The binder covered a surface of an Actinomycetes acetyltransferase (GNAT) family protein made up of the N-terminal strand, a neighboring helical face and part of the C-terminal tail.

Target sequence: MPAGTTAVLIDHHTRVGEFVIQLAPQHRGHGIGTEATHLTLDYAFHITALHCVHLSVLAPNLGAIRAYEHAGFRRIGERRRSGLWLGRRVNDILMDAVPEDFPGESRITAA

The starting design was an 85-residue minibinder: MKKLRILPLVAPEGYIFLFAAIPENPSEFFKVPVVKTPDGEEEKPNKESLEAAIEYHKELFKELGDSKDRKKFLEMLEKFLEKLS

Predicted structure:
Amino acid sequence: MPAGTTAVLIDHHTRVGEFVIQLAPQHRGHGIGTEATHLTLDYAFHITALHCVHLSVLAPNLGAIRAYEHAGFRRIGERRRSGLWLGRRVNDILMDAVPEDFPGESRITAA
Amino acid sequence: MKKLRILPLVAPEGYIFLFAAIPENPSEFFKVPVVKTPDGEEEKPNKESLEAAIEYHKELFKELGDSKDRKKFLEMLEKFLEKLS
Repeated sequence: MPAGTTAVLIDHHTRVGEFVIQLAPQHRGHGIGTEATHLTLDYAFHITALHCVHLSVLAPNLGAIRAYEHAGFRRIGERRRSGLWLGRRVNDILMDAVPEDFPGESRITAA
Repeated sequence: MKKLRILPLVAPEGYIFLFAAIPENPSEFFKVPVVKTPDGEEEKPNKESLEAAIEYHKELFKELGDSKDRKKFLEMLEKFLEKLS
């Protein structure tokens, strides 16, 4: 059963991507998001040779932040007051991933 | 837990969409609608979407060069295409 989609929005000049994920609600919180994110980063670095993939996430969304960290993203900073969470002004957490953190062979072709 | 796989699909204007699905049934990849950007219309991927993805990666790999991972990746996509016959 399909769990959802991920995407990498590629800037072909810089070879830098922006990560996006959308999971069906029933699949959230079950580790699927972390695994899908990791496979997407693995593809971006091993197959398409991106130099960096980045995202932003609302600061109160601790579950998403932890999932991104487990998948290989690192927190690099904040954009102040750039988001809304339940009607309140909040920061965006900025995160990125780089190919040096994905050594060895690609996982998406193993199997 | 079943092993997740991804399937890159045709992406207008440089988007690459990837699906997470159960690995033994590739036809399930085509049941998930893909939001087209910039129009926002949803479209289910098909055999032509996979063919376009294969072509995109072949062209990209001419510039990047071959690797063991890239060769295996194209083989994986070709096998998925064969299962749609």

All structures and binding effects described here were computed, not measured, and remain predictions however plausible they seem.

The binder's second strand initially paired with target T6 and V8, while its second and third helices gathered around target Y43, I47, T48 and the tail. Each mutant was compared with the parent sequence, meaning the best design up to that point, and all mutations were in the binder.

The first mutation, L4F, enlarged a loop residue that lay against target E35 and L39. When it was made, predicted binding stayed about the same, and the parent was kept. In a shifted pose, F4 met target I32, binder I16 lost its backbone bond to target V8, and binder M76 reached target T109. The gains and losses may have offset each other.

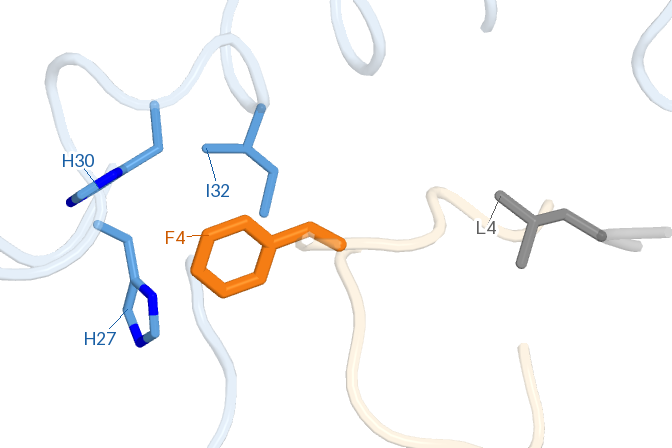
L4F near target H27, H30 and I32, with the old binder laid onto the new pose; close-ups show the old side chain in gray, the new in orange and target residues in blue. Each close-up shows one of several predicted models, with close polar atoms joined by dashes; the description keeps to bonds found in a majority of the models.

D69S removed a carboxylate that sat near the like-charged target E105 and hydrogen-bonded to the backbone of target S106. With D69S, modelled binding held steady, so aspartate remained. Serine preserved the S106 bond and added hydrogen bonds to E105, suggesting that the apparent repulsion had cost little.

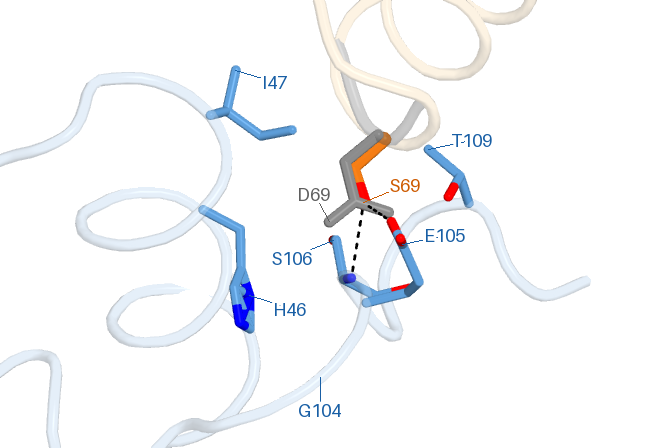
D69S beside target G104, E105 and S106.

K3R, L18F, E28F and K68Q came together. L18 had paired with target T6 and touched T40 and Y43, K68 had formed a salt bridge with target E105, and K3 and E28 had only grazed the target's ends. Set against the parent sequence, the mutant was indistinguishable in predicted binding and was not adopted. The pose shifted and none of the new residues held a steady contact, so the contacts did not explain this tolerance.

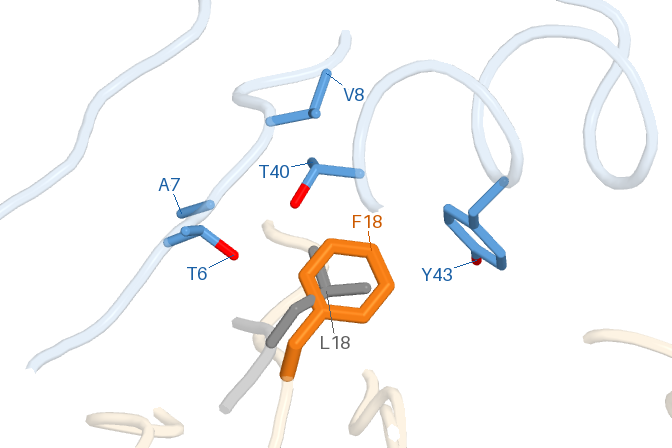
L18F with target T6, V8, T40 and Y43.

F73W enlarged a third-helix ring nestled among target Y43, I47 and I108. Computed affinity stood level with that of the parent, which was retained. Tryptophan kept those partners and, along with binder M76, reached target T109. The site apparently had room for a larger ring without rewarding it.

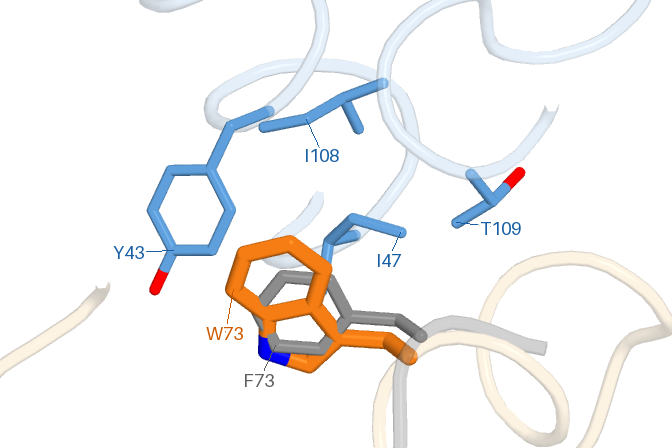
F73W among target Y43, I47, I108 and T109.

The next mutant combined I16L, E28K, L60P and L64M. I16 had paired with target V8 and touched I10 and Y43, and E28 had brushed the target's N-terminus. Both leucines had rested on target T48, and L64 also on A49. When these mutations were made, predicted binding fell sharply, and they were discarded. No reliable pose emerged. Proline lacks the amide hydrogen a helix needs and may have disrupted the second helix, although its effect was not isolated.

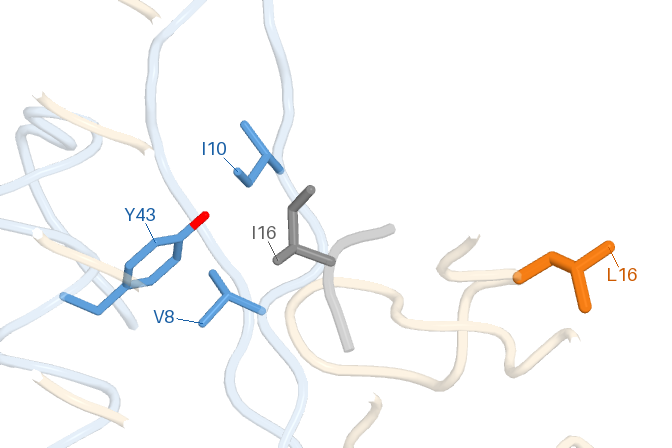
I16L laid onto the earlier design's pose, near target V8, I10 and Y43.

P8A, Y15R, L18V and F73Y changed Y15, which lay on target L9, and residues surrounding target Y43. With these mutations, predicted binding was essentially unchanged, and the parent stayed. A8, V18 and Y73 all still touched Y43, and V18 remained paired with target T6, while R15 let go of L9. Preserving the strand pairing and most of the packing around Y43 probably sufficed.

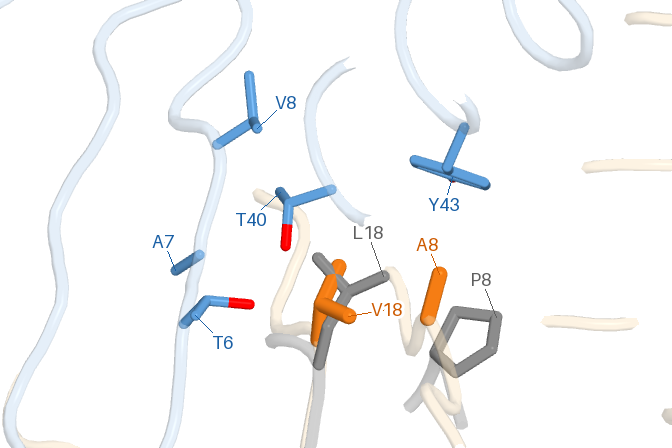
L18V and P8A near target T6, T40 and Y43.

K72M removed the charge from a side chain resting on target T109. Compared with the parent sequence, the mutant showed no clear difference in modelled binding and was set aside. Methionine touched the same threonine, so this contact probably depended on the side chain's nonpolar length rather than its charge.

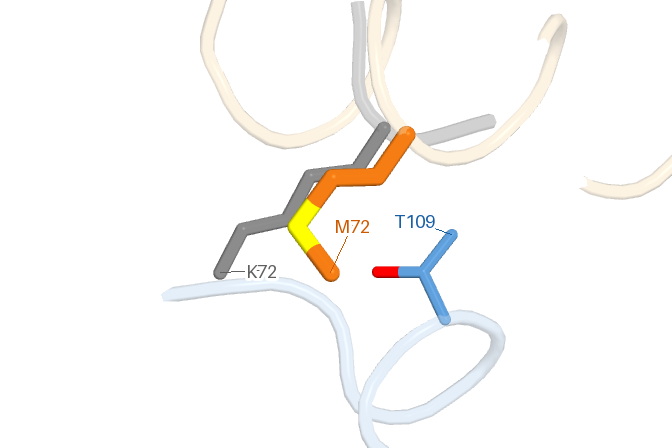
K72M beside target T109.

Among L9Y, A20L, K36I and E59R, only A20L altered an interface residue, a second-strand alanine touching target A36. Predicted affinity stood above that of the parent, and all four mutations passed into a new parent sequence. L20 lay against target G4, T5, T6 and A36 and made backbone hydrogen bonds with A3 and G4. Pairing also spread in both directions, joining binder G14 to target I10 and binder I22 to target M1. Leucine plausibly filled space left by alanine and steadied a longer shared sheet, though the other mutations may have contributed.

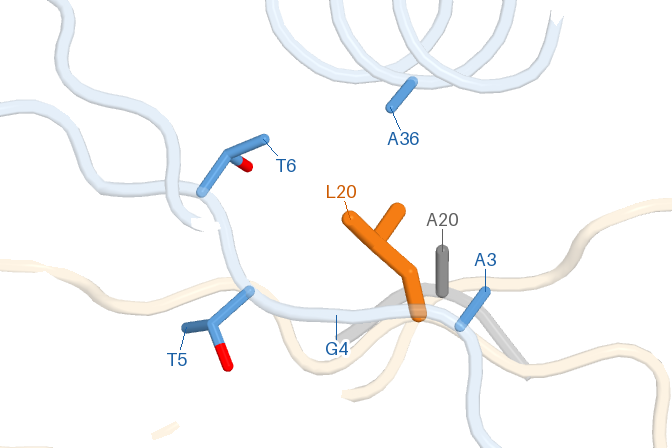
A20L with target A3, G4, T5, T6 and A36.

L18V, L60F, L64Y and K68V were then introduced together. L18 had touched target T6, T40 and Y43, the other leucines had covered target T48, and K68 had bridged to target E105. Once they were made, computed binding dropped steeply, and the mutant was rejected. The binder shifted, V18 hardly reached T6, Y64 moved to target R15, and pairing with target V8 and I10 disappeared. Since L18V and loss of the salt bridge had each been tolerated in earlier combinations, crowding by the new aromatic rings was a reasonable suspect.

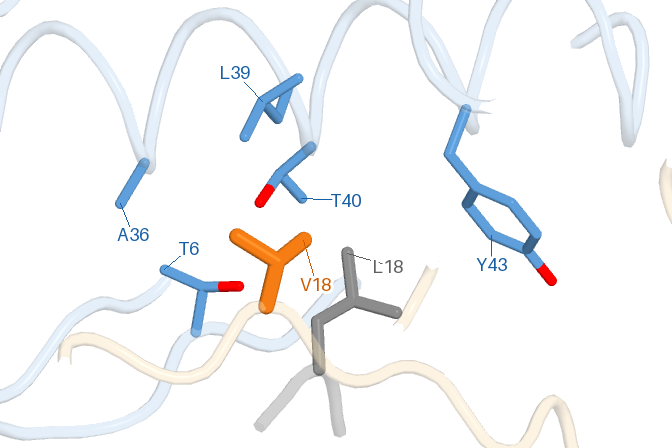
L18V near target T6, T40 and Y43.

Another mutant carried L4V, Y15R, L20A and Y56F. L4 had touched target E35, A36 and L39, Y15 had covered target L9, L20 had spanned target A3 to T6 and A36, and Y56 had skimmed target I10 and H12. With this set, predicted binding weakened greatly, and the parent was kept. The strand slipped by two residues, pairing binder A20, L18 and I16 with target T6, V8 and I10, respectively. This was consistent with L20 helping to fix the register, without proving it.

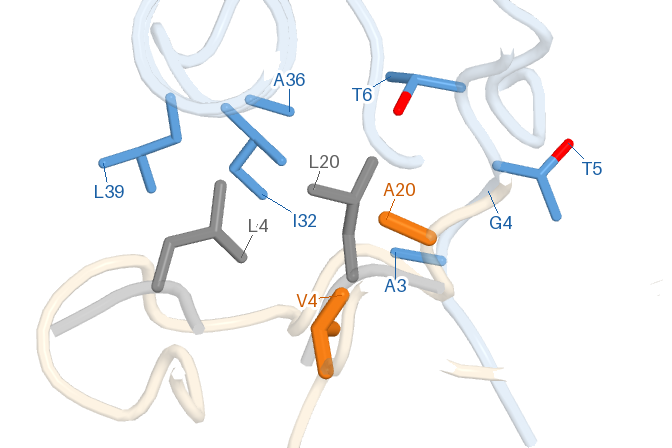
L20A and L4V near target G4, T6, A36 and L39.

Of L7A, I16K, E48D and F73Y, two affected contacts: I16 had met target V8, I10 and Y43, and F73 had met target Y43, I47, I108 and T109. Set against the parent sequence, the mutant was far inferior in modelled binding and was dropped. K16 lay against target H12, Y73 left the tail, and the strand again slipped, pairing binder L20 with target T6. F73Y had been tolerated before, so a charge in the hydrophobic site of I16 seemed the likelier cause.

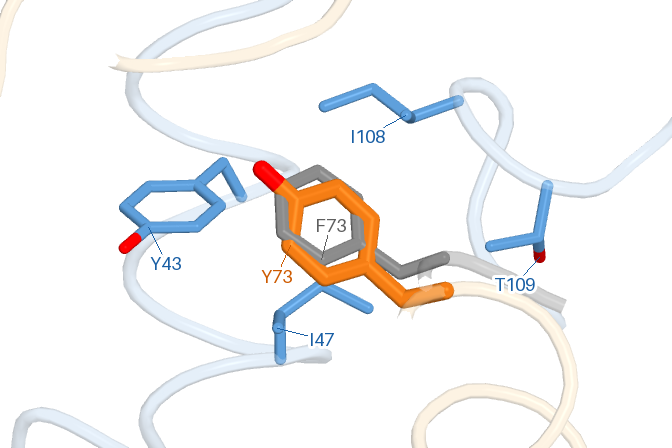
F73Y with target Y43, I47, I108 and T109.

L60V shortened a second-helix side chain that rested on target T48. Expected affinity stood below that of the parent, so leucine stayed. Valine merely brushed target R15, while binder H57 lost its packing against target Y43 and binder K68 its salt bridge. A shorter, beta-branched residue probably reached T48 less well and suited the helix less.

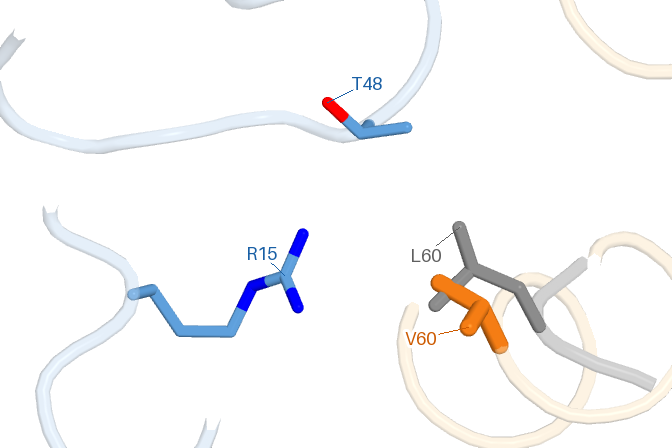
L60V near target R15 and T48.

Y15R was next made alone, replacing the ring that covered target L9. When this was done, predicted binding went down, and tyrosine was retained. Arginine still touched L9, but the adjacent backbone bond from binder G14 to target I10 was lost. Tyrosine may have steadied this end of the pairing, which would also fit the tolerance of Y15R in the original parent, where that bond was absent.

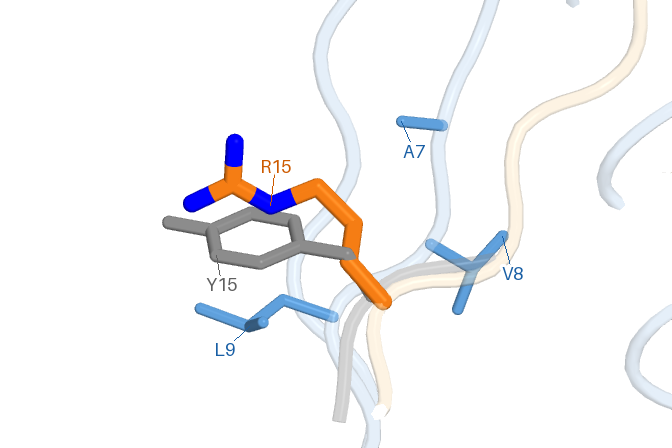
Y15R beside target A7, V8 and L9.

F17K, L18F, L20A and I22N all fell in the second strand, whose original residues ran along target M1 to A7 and reached A36, T40 and Y43. With these mutations, computed binding weakened, and none was kept. In a shifted pose, F18 lay against target A7, V8, T40 and Y43, but the other new residues made no lasting contact. Stripping hydrophobic bulk from the strand likely loosened it, though no single mutation could be blamed.

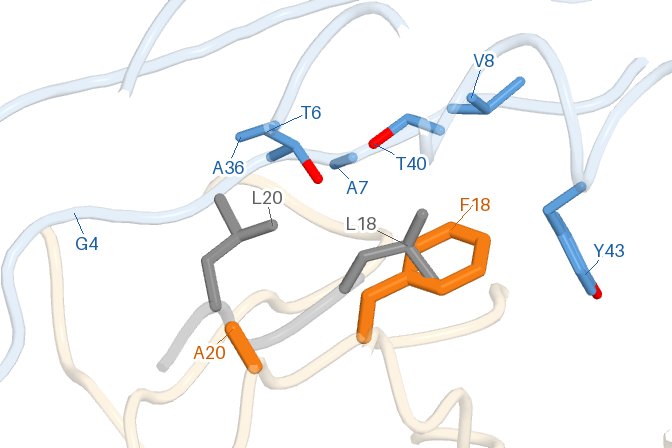
L18F and L20A near target A7, V8, A36, T40 and Y43.

T37S removed a methyl group from a third-strand residue that had no stable contact with the target. Compared with the parent, the mutant was superior in predicted binding and became the new parent sequence. S37 also stayed clear of the target, while binder K31 gained contact with target P2 and binder M76 lost its contact with target T109. These changes did not readily explain the gain, which was presumably indirect.

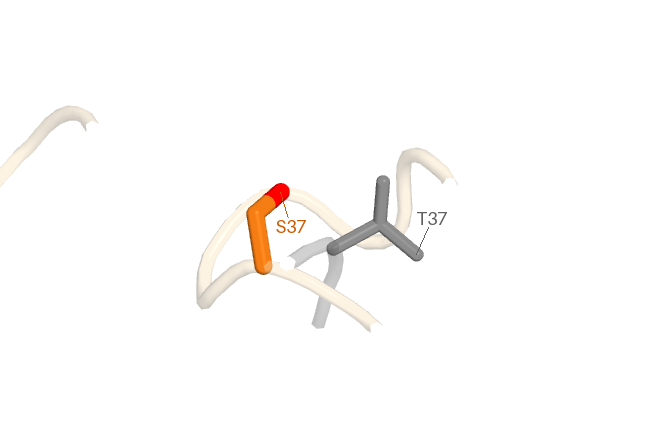
T37S, with no target residue close enough to be drawn.

A21V enlarged a second-strand residue that lightly touched target M1, P2 and A3. Modelled affinity stood far below that of the parent, and alanine was kept. Valine made no steady contact, and the neighboring binder L20 lost its backbone bond to target A3. Although valine generally favors strands, its branching may have hindered the close approach of the two chains here.

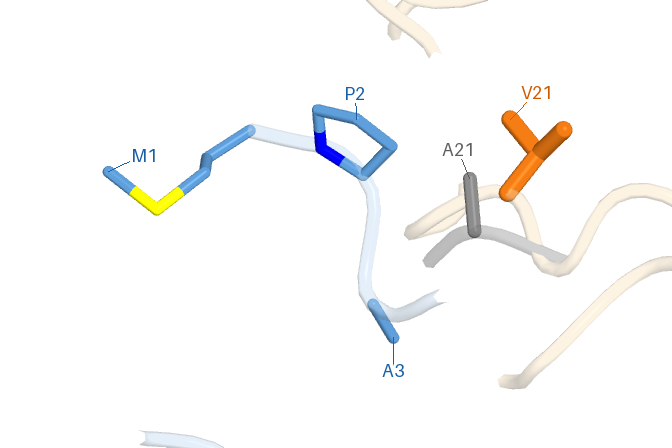
A21V beside target M1, P2 and A3.

R5M, H57Y, L64V and R70F were tested together. H57 had hydrogen-bonded to target Y43 and R70 to the backbone of target I47, while L64 had covered target T48 and A49 and R5 had grazed the tail. When these mutations were made, predicted binding fell a long way, and the parent stood. The binder could not be placed with confidence. Exchanging hydrogen-bonding side chains for bulky rings was one possible cause.

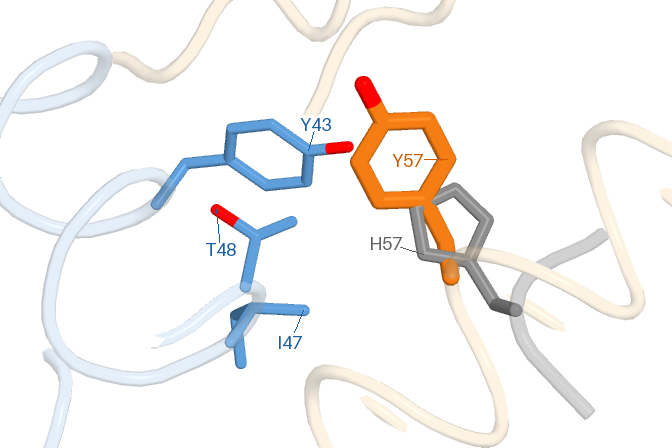
H57Y laid onto the earlier design's pose, near target Y43, I47 and T48.

P23S replaced a loop proline just beyond the second strand, in slight contact with target M1. With P23S, predicted binding weakened markedly, so proline remained. Serine held no contact, and binder E28 lost its hydrogen bond to the M1 backbone. The rigid proline may have organized the turn beside the target's N-terminus.

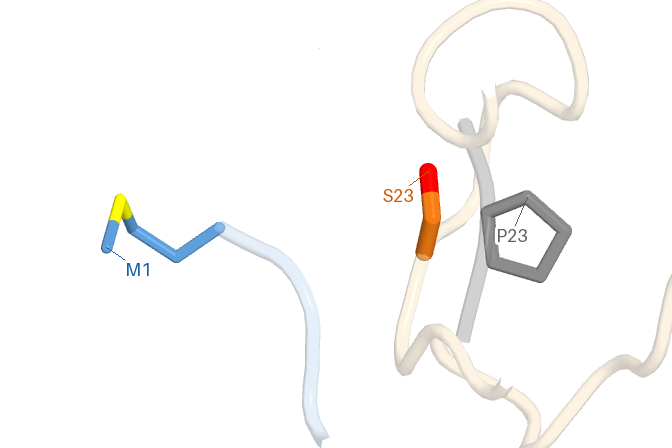
P23S beside target M1.

A further mutant combined I16M, A21L, K68N and R70E. I16 had engaged target V8, I10 and Y43, R70 had bonded to the backbone of target I47, and A21 and K68 had lightly touched the target's N-terminus and E105, respectively. Set against the parent sequence, it was far inferior in computed binding and was rejected. No dependable pose was obtained. Glutamate cannot donate arginine's hydrogen bond, and added bulk at position 21 had already been unfavorable, so either may have contributed.

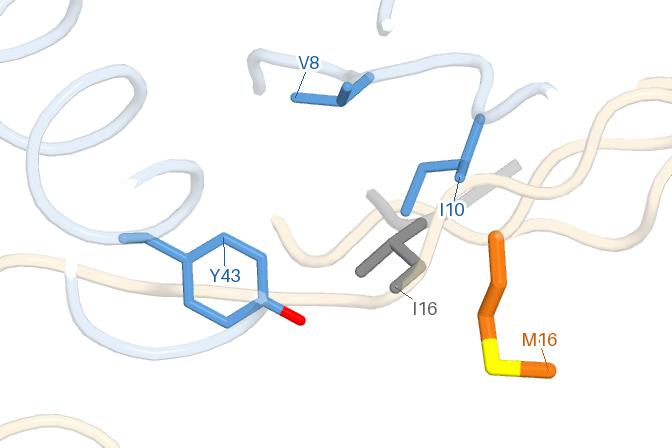
I16M laid onto the earlier design's pose, near target V8, I10 and Y43.

The best design overall carried L9Y, A20L, K36I, T37S and E59R. It had a confidently modelled interface and was predicted to bind far better than the starting design.

Final sequence: MKKLRILPYVAPEGYIFLFLAIPENPSEFFKVPVVISPDGEEEKPNKESLEAAIEYHKRLFKELGDSKDRKKFLEMLEKFLEKLS

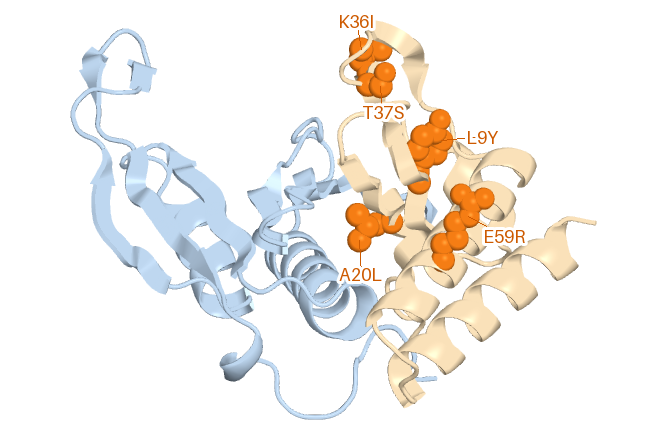
The final complex, with the target in pale blue, the binder in pale orange and side chains that differ from the start as orange spheres.

Against this target, the predictions favored extended backbone pairing between binder residues 14 to 22 and target M1 to I10. Hydrophobic I16, L18 and L20 linked that strand to target Y43, T40 and A36, although position 18 tolerated substitution in the starting design. Tyrosine was preferred to arginine at 15, small alanine to valine at 21, proline to serine at 23 and, away from the interface, serine to threonine at 37.

Around target Y43, I47 and T48, the favored design offered leucines at 60 and 64, aromatic rings at 61 and 73, and hydrogen bonds from H57 and R70. Single mutations at 69, 72 and 73, facing the tail, brought no predicted gain. The predictions argued against shortening L60 or enlarging A21 and, less certainly because the mutations came in groups, against charge at 16, alanine at 20, proline or aromatic rings in place of the second-helix leucines, and loss of the polar contacts at 57 and 70.